Client: The target is UPF0235 protein ISR53_10505 from Rhodospirillales, possibly just one domain of it: MSPCSPFSGVQGGVRVRLRLNPKASANRISGLTTDPDGNAVLKATVTAVPEDGKANAALIKMLAREWKLAKSGFDIIHGATGQNKTVFVAGGTEQLLKKLQNWASHKLGNETS

The starting nanobody is: QVQLVESGGGLVQAGGSLRLSCAASGRTRWLSAMGWFRQAQGKEREFVATIRWSDGSTYYTNSVKGRFTISRDDATNTVYLQMNSLKPEDTAIYYCAAALVNLGGYVDNPSLYNYWGQGTQVTVSS

Predicted starting complex, target first:
Amino acid sequence: MSPCSPFSGVQGGVRVRLRLNPKASANRISGLTTDPDGNAVLKATVTAVPEDGKANAALIKMLAREWKLAKSGFDIIHGATGQNKTVFVAGGTEQLLKKLQNWASHKLGNETS
Amino acid sequence: QVQLVESGGGLVQAGGSLRLSCAASGRTRWLSAMGWFRQAQGKEREFVATIRWSDGSTYYTNSVKGRFTISRDDATNTVYLQMNSLKPEDTAIYYCAAALVNLGGYVDNPSLYNYWGQGTQVTVSS
């Protein structure tokens, strides 16, 4: 079974699977990869330390800015204490899927990794 | 950058069959779904069928169920549309489309497919 997409439409929004590396040299969304189970995930780094939710807050801030969405719509629904996470983005599912589809196509077109 | 190339269109008599192919090339690893839309002259583009890449689930518009079958070849990133029992109403340009997101129940929304082929004409004569 091949990995396909970290982005999934669900009732009330979109779920995004990620791998977050905290305490990195830069805040960056670096592309797509697979997690240890072979599922497609978005790869990201933040400079924030992994303590007291700081890395999670930096991740949400970075994603919200990148996708031009309000931070209040983001929730980490799985993996709050681990590197492999699922983030829920609240909103109109079709509208969000269209936004993320367009964003992903540009991200993959420019990806070097 | 994903490119989609359709083939297999043509002229066929009512009751006949055609098989369309759509080959994806480029950065295809992250494609989530591939499918077919069609556009008859003077009409809006309409959903025909889609196959989800992760588990092979298939989705069809009602007017083609039982007559059309979508299938895939993972090794070649190719999707096929087997069209049987063709009717004049099936006459259209058939477009291959692909998405980078898991569409769920929104497979029939063309705005959620980011990559499109150039189309192949299917003409069904009486």

How does it sit?

Consultant: All structures and binding effects here are model predictions, not experimental findings. Numbering runs sequentially along each chain. The binder's CDR3 lies along the target's helix from T93 to L108 and pairs with its strand at F7 and G9. In CDR1, binder W30 rests against a patch around target L32, and binder R27 forms a salt bridge with target E111.

Client: What do L31F, S32A, L112E and N114L do together?

Consultant: Predicted binding is greatly reduced, with no reliable pose. Binder L112 originally touches target L97 and K98, and binder N114 hydrogen-bonds to target S105. Charge beside that leucine may be costly, but no substitution is isolated.

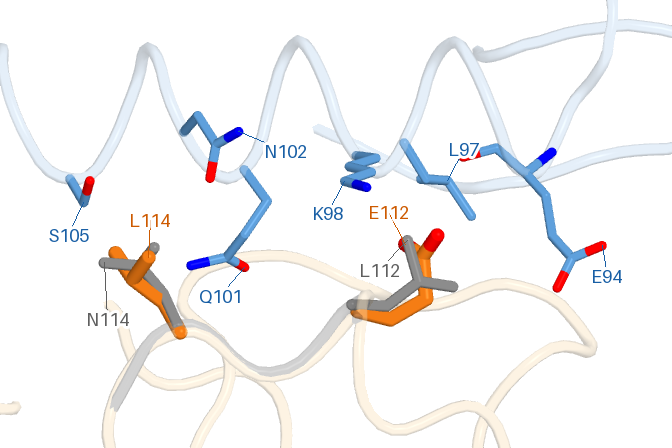
N114L and L112E overlaid on the earlier pose near target L97, K98 and S105, with old side chains gray, new ones orange and target residues blue. Throughout, dashed lines are the polar contacts of just the one model drawn; the text counts only contacts that most of the models share.

Client: And A99G, N102Y, Y106T and N114K?

Consultant: They sharply reduce predicted binding, and the model cannot place the binder confidently. The set alters both the residue pairing with the target's strand and the tyrosine covering target T93 and E94, so the cause is unclear.

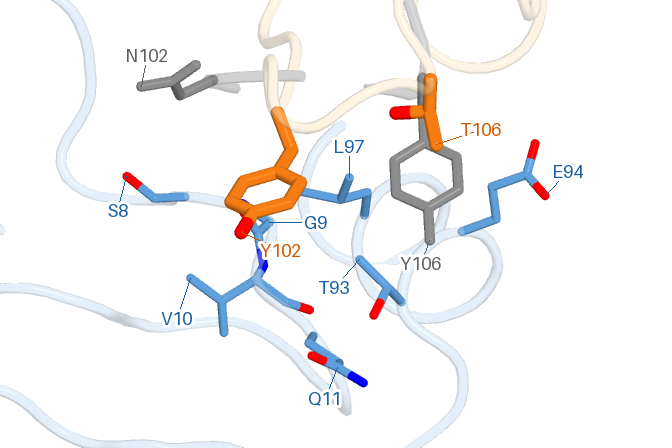
N102Y and Y106T overlaid on the earlier pose near target S8, G9, T93 and E94.

Client: What about L100T alone?

Consultant: Predicted binding is much reduced, leaving the pose uncertain. The leucine lies against target Q101, A104, S105 and L108; shorter, more polar threonine probably cannot cover that stretch of helix.

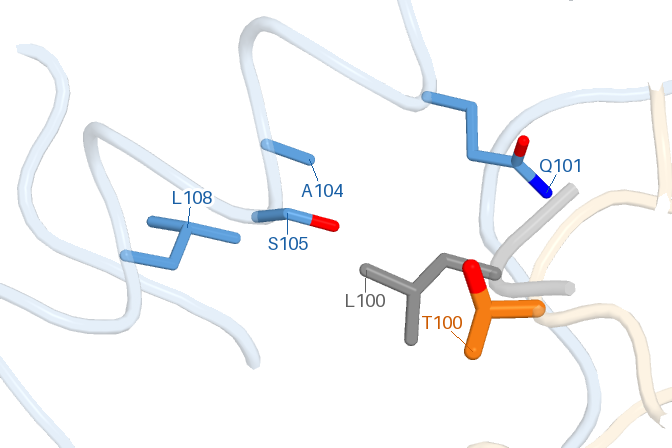
L100T beside target Q101, A104, S105 and L108.

Client: How do L103F, Y106D, N109I and L112P fare?

Consultant: The reduction in predicted binding is large, and no dependable pose emerges. Aspartate could repel target E94, isoleucine cannot keep asparagine's hydrogen bond to it, and proline could distort the loop. Any might contribute.

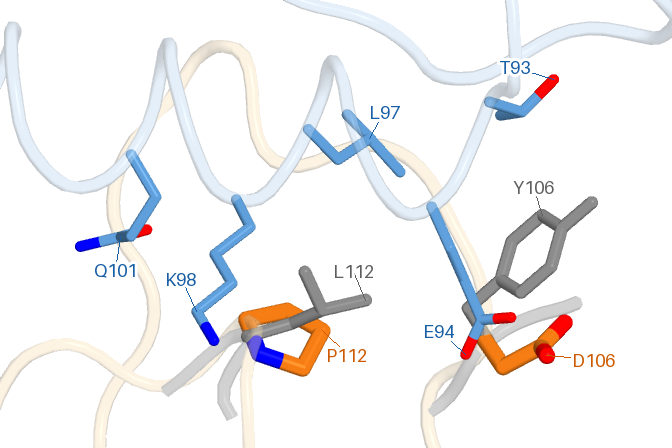
L112P and Y106D overlaid on the earlier pose near target E94, L97 and K98.

Client: And N102F?

Consultant: It greatly reduces predicted binding, with no convincing placement. The asparagine sits against target S8 while its backbone bonds to target F7 and G9. A bulky ring may disrupt that pairing.

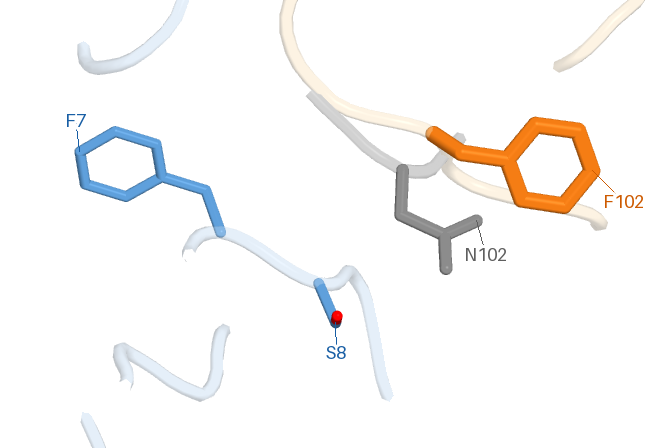
N102F overlaid on the earlier pose near target F7 and S8.

Client: What happens with W53L and D55G in CDR2?

Consultant: Predicted binding is improved, making this the best design so far. Neither original residue has steady target contact, and their replacements only graze the target's N-terminus. Binder Y106 gains contact with target L97, while the salt bridge and binder L100's contact with target L108 disappear. The benefit may be indirect.

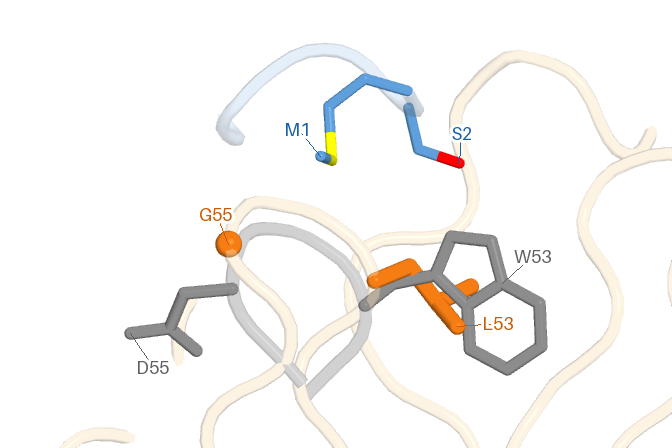
W53L and D55G near target M1 and S2.

Client: Building on that, W30F?

Consultant: Predicted binding is sharply reduced. The smaller ring keeps target P3, L32 and A40 but loses T33 and T34, apparently covering too little of the patch in this setting.

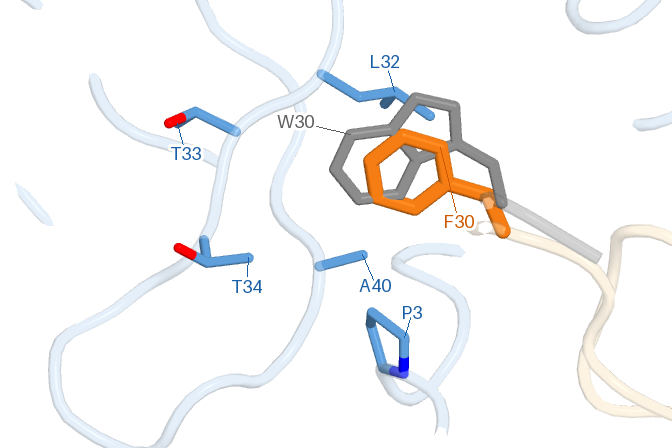
W30F with target P3, L32, T33, T34 and A40.

Client: What about D108K with N109S?

Consultant: This pair reduces predicted binding heavily and leaves the pose unresolved. Binder D108 has no steady target contact, whereas binder N109 hydrogen-bonds to target E94. Weakening that bond is one possible cause.

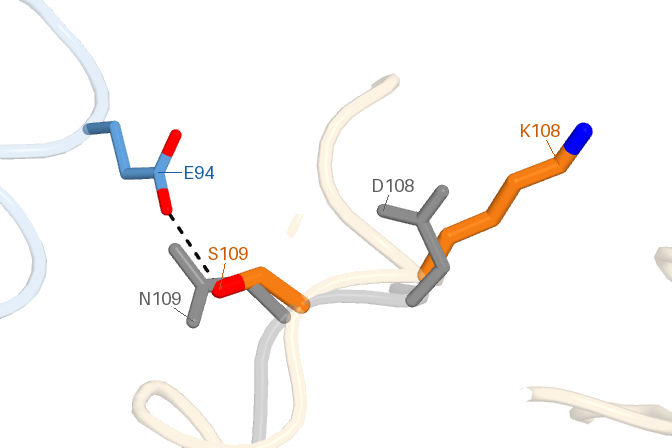
N109S and D108K near target E94.

Client: And W30F, G105S, N109S and N114L together?

Consultant: Predicted binding is improved, and all four carry forward. Binder F30 now touches target L32, T33, A40 and L108. Binder S109 scarcely reaches target E94, but binder S111 gains a hydrogen bond to it. Binder L114 keeps target Q101 while losing S105, and the serine at binder 105 makes no steady contact. Since W30F alone does harm, context evidently matters, and no single substitution earns the credit.

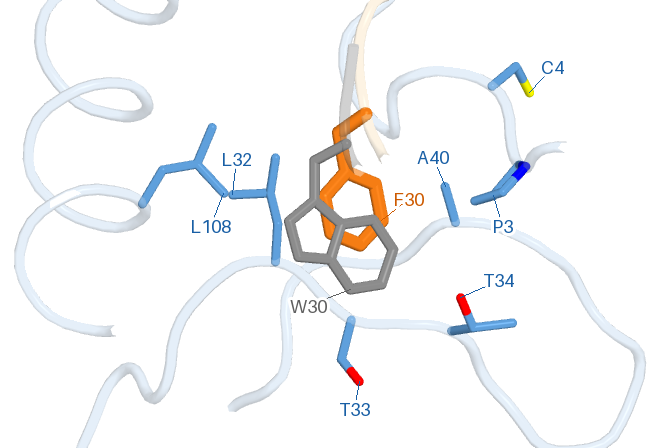
W30F among target L32, T33, A40 and L108.

Client: From there, S32T?

Consultant: It reduces predicted binding. Threonine presses on target C4 and S5, where serine barely brushes S5, but binder R27 loses its hydrogen bonds to the backbone of target L108 and E111. The extra methyl may shift CDR1.

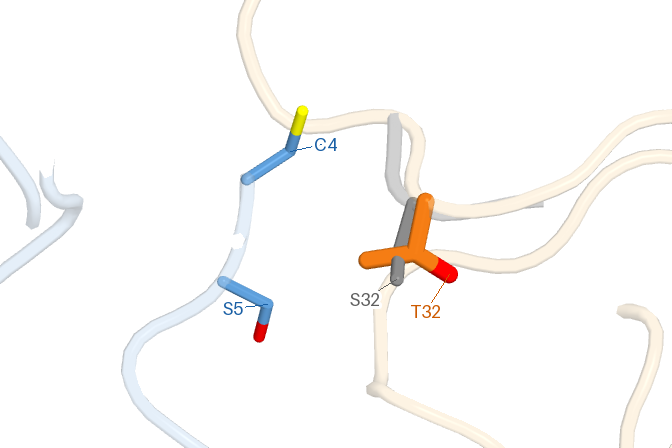
S32T beside target C4 and S5.

Client: How about F30L with Y106N?

Consultant: Predicted binding is greatly reduced, without a trustworthy pose. Two aromatic rings go at once, one from the target's L32 patch and one from its T93 and E94, plausibly removing too much contact surface.

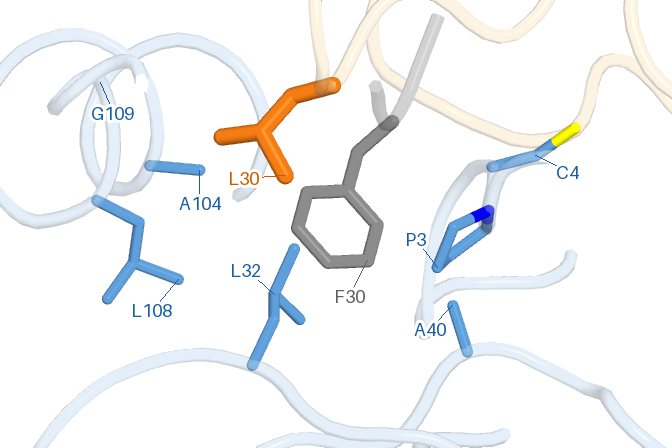
F30L near target L32, A40 and L108.

Client: And V101G?

Consultant: A large reduction in predicted binding follows. Valine nestles against target F7, L97 and Q101; glycine offers only a backbone hydrogen bond to that glutamine. Neighbouring binder L100 loses packing too, suggesting that valine both fills a hydrophobic spot and steadies the loop.

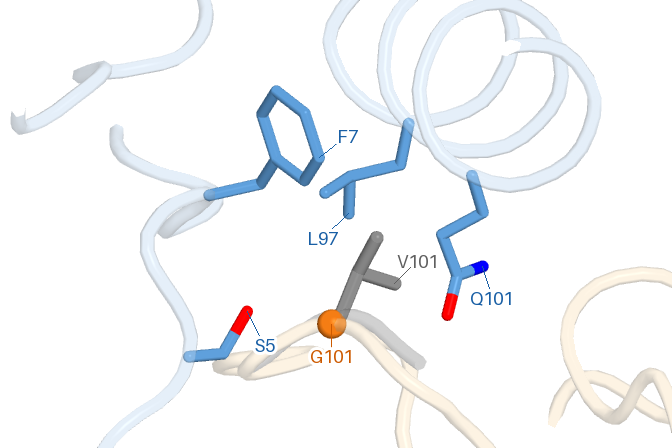
V101G with target F7, L97 and Q101.

Client: What does D108K do alone?

Consultant: It improves predicted binding and joins the best design so far. Neither side chain touches the target steadily, and binder R27 loses its packing against target E111, so the contacts do not explain the gain.

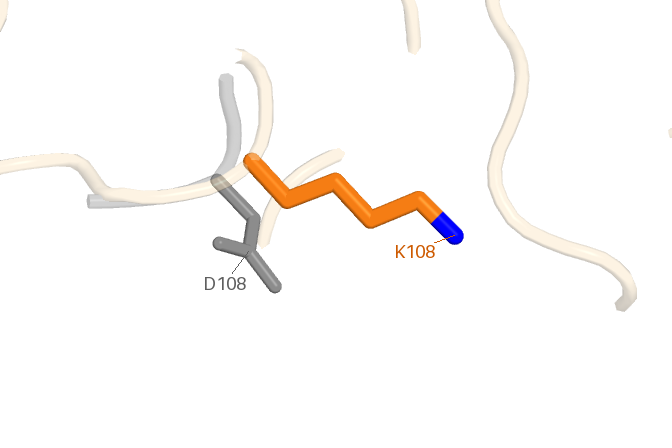
D108K, with no target residue close enough to draw.

Client: On that design, Y106N and L114M?

Consultant: Predicted binding is much reduced, and the binder has no settled position. The tyrosine covers target T93 and E94, and the leucine meets target Q101. Every design replacing binder Y106 so far fares badly, though always with other substitutions present.

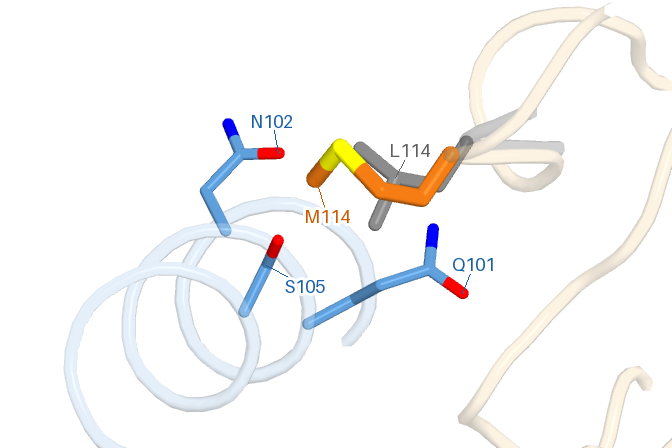
L114M near target Q101, N102 and S105.

Client: And F30L by itself?

Consultant: Predicted binding is reduced. Leucine keeps target L32 and L108 but loses T33 and A40, and binder R27's bonds to the target backbone vanish. A broad ring seems to suit this patch better.

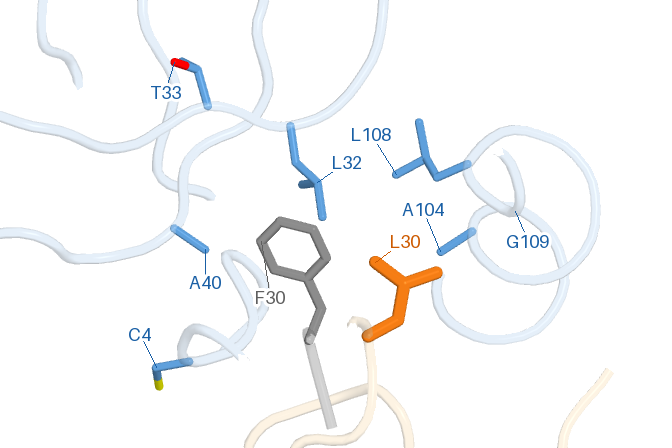
F30L among target L32, T33, A40 and L108.

Client: What about L100Q?

Consultant: This reduces predicted binding sharply. Glutamine retains the backbone hydrogen bonds to target S5 and Q101 but loses contact with target S105 and L108. Together with the threonine result, that suggests a need for nonpolar bulk.

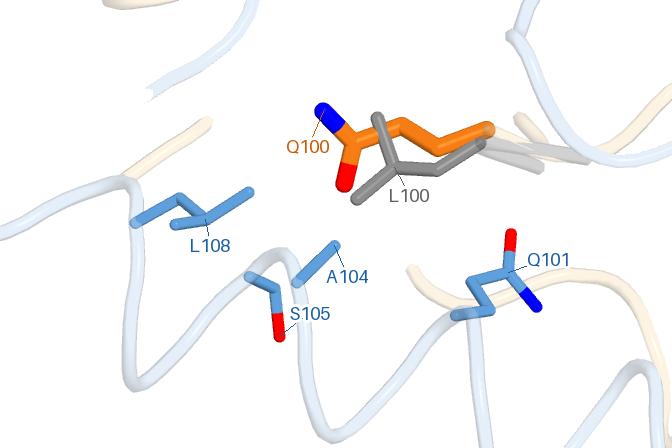
L100Q beside target Q101, S105 and L108.

Client: And A99E?

Consultant: Predicted binding is greatly reduced, with the pose in doubt. Alanine only skims target Q101, so lost contact explains little. A larger, charged side chain may not fit at the base of CDR3.

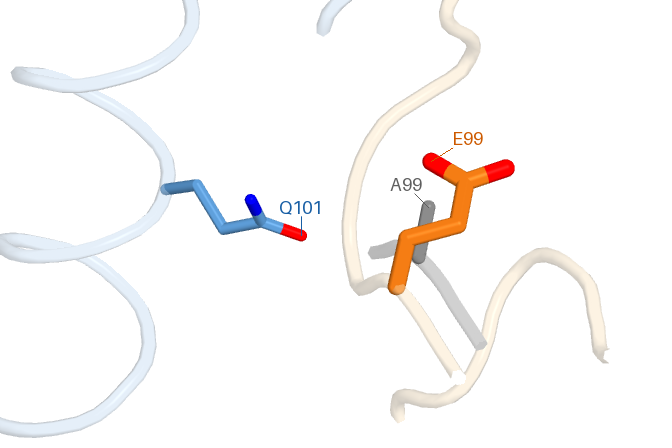
A99E near target Q101.

Client: How do R27F, S32V, N102S and S111T fare?

Consultant: They bring a large reduction in predicted binding. Phenylalanine touches target L108 and T112 but lacks arginine's hydrogen bonds to the target backbone. Serine keeps a backbone pairing with target F7, losing asparagine's bonds to target S5, S8 and G9. Valine presses on target C4 and S5, and threonine preserves the bond to target E94. The missing hydrogen bonds are plausible causes, though none is isolated.

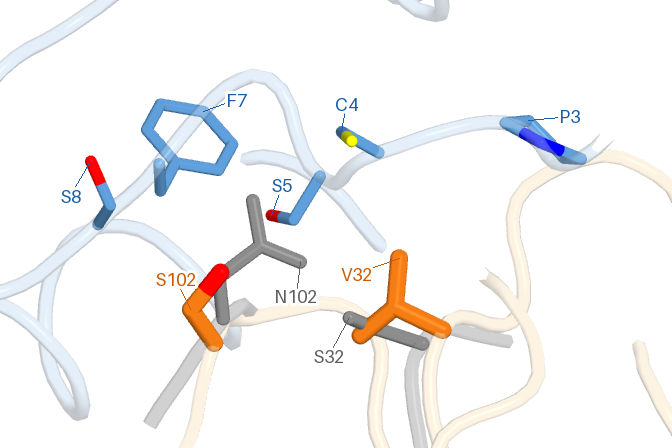
N102S and S32V near target C4, S5, F7 and S8.

Client: Which design is best overall?

Consultant: The one carrying W30F, W53L, D55G, G105S, D108K, N109S and N114L. Its predicted binding is greatly improved over the start, with moderate confidence in the interface. Its sequence is: QVQLVESGGGLVQAGGSLRLSCAASGRTRFLSAMGWFRQAQGKEREFVATIRLSGGSTYYTNSVKGRFTISRDDATNTVYLQMNSLKPEDTAIYYCAAALVNLGSYVKSPSLYLYWGQGTQVTVSS

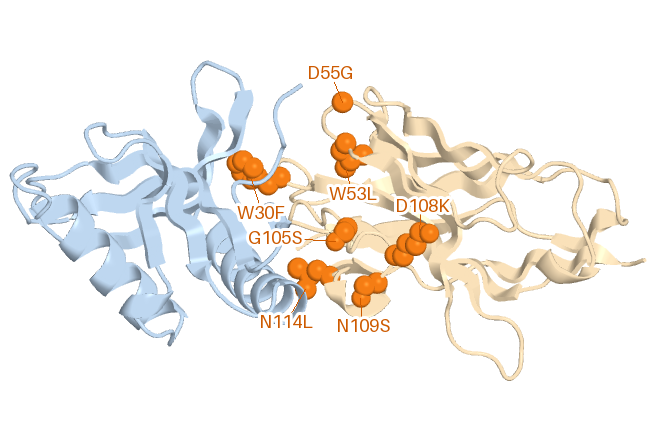
The final complex, with the target pale blue, the binder pale orange and side chains differing from the start as orange spheres.

Client: What does this target want from a binder?

Consultant: The predictions favor nonpolar side chains along the target's helix: leucine at binder 100 against target Q101, S105 and L108, and valine at binder 101 against target F7 and L97. They favor asparagine at binder 102, bonding along the target's strand, and an aromatic ring at binder 30 over the target's L32 patch, with the better ring depending on context.

With less direct evidence, they favor keeping binder Y106 and L112 against the helix, hydrogen-bond donors at binder 109 and 111 for target E94, and binder R27 reaching the target backbone. Lysine at binder 108 helps in the final setting, for unclear reasons.

They disfavor polar replacements at binder 100, glycine at 101, a ring at 102, glutamate at 99 and added bulk at 32.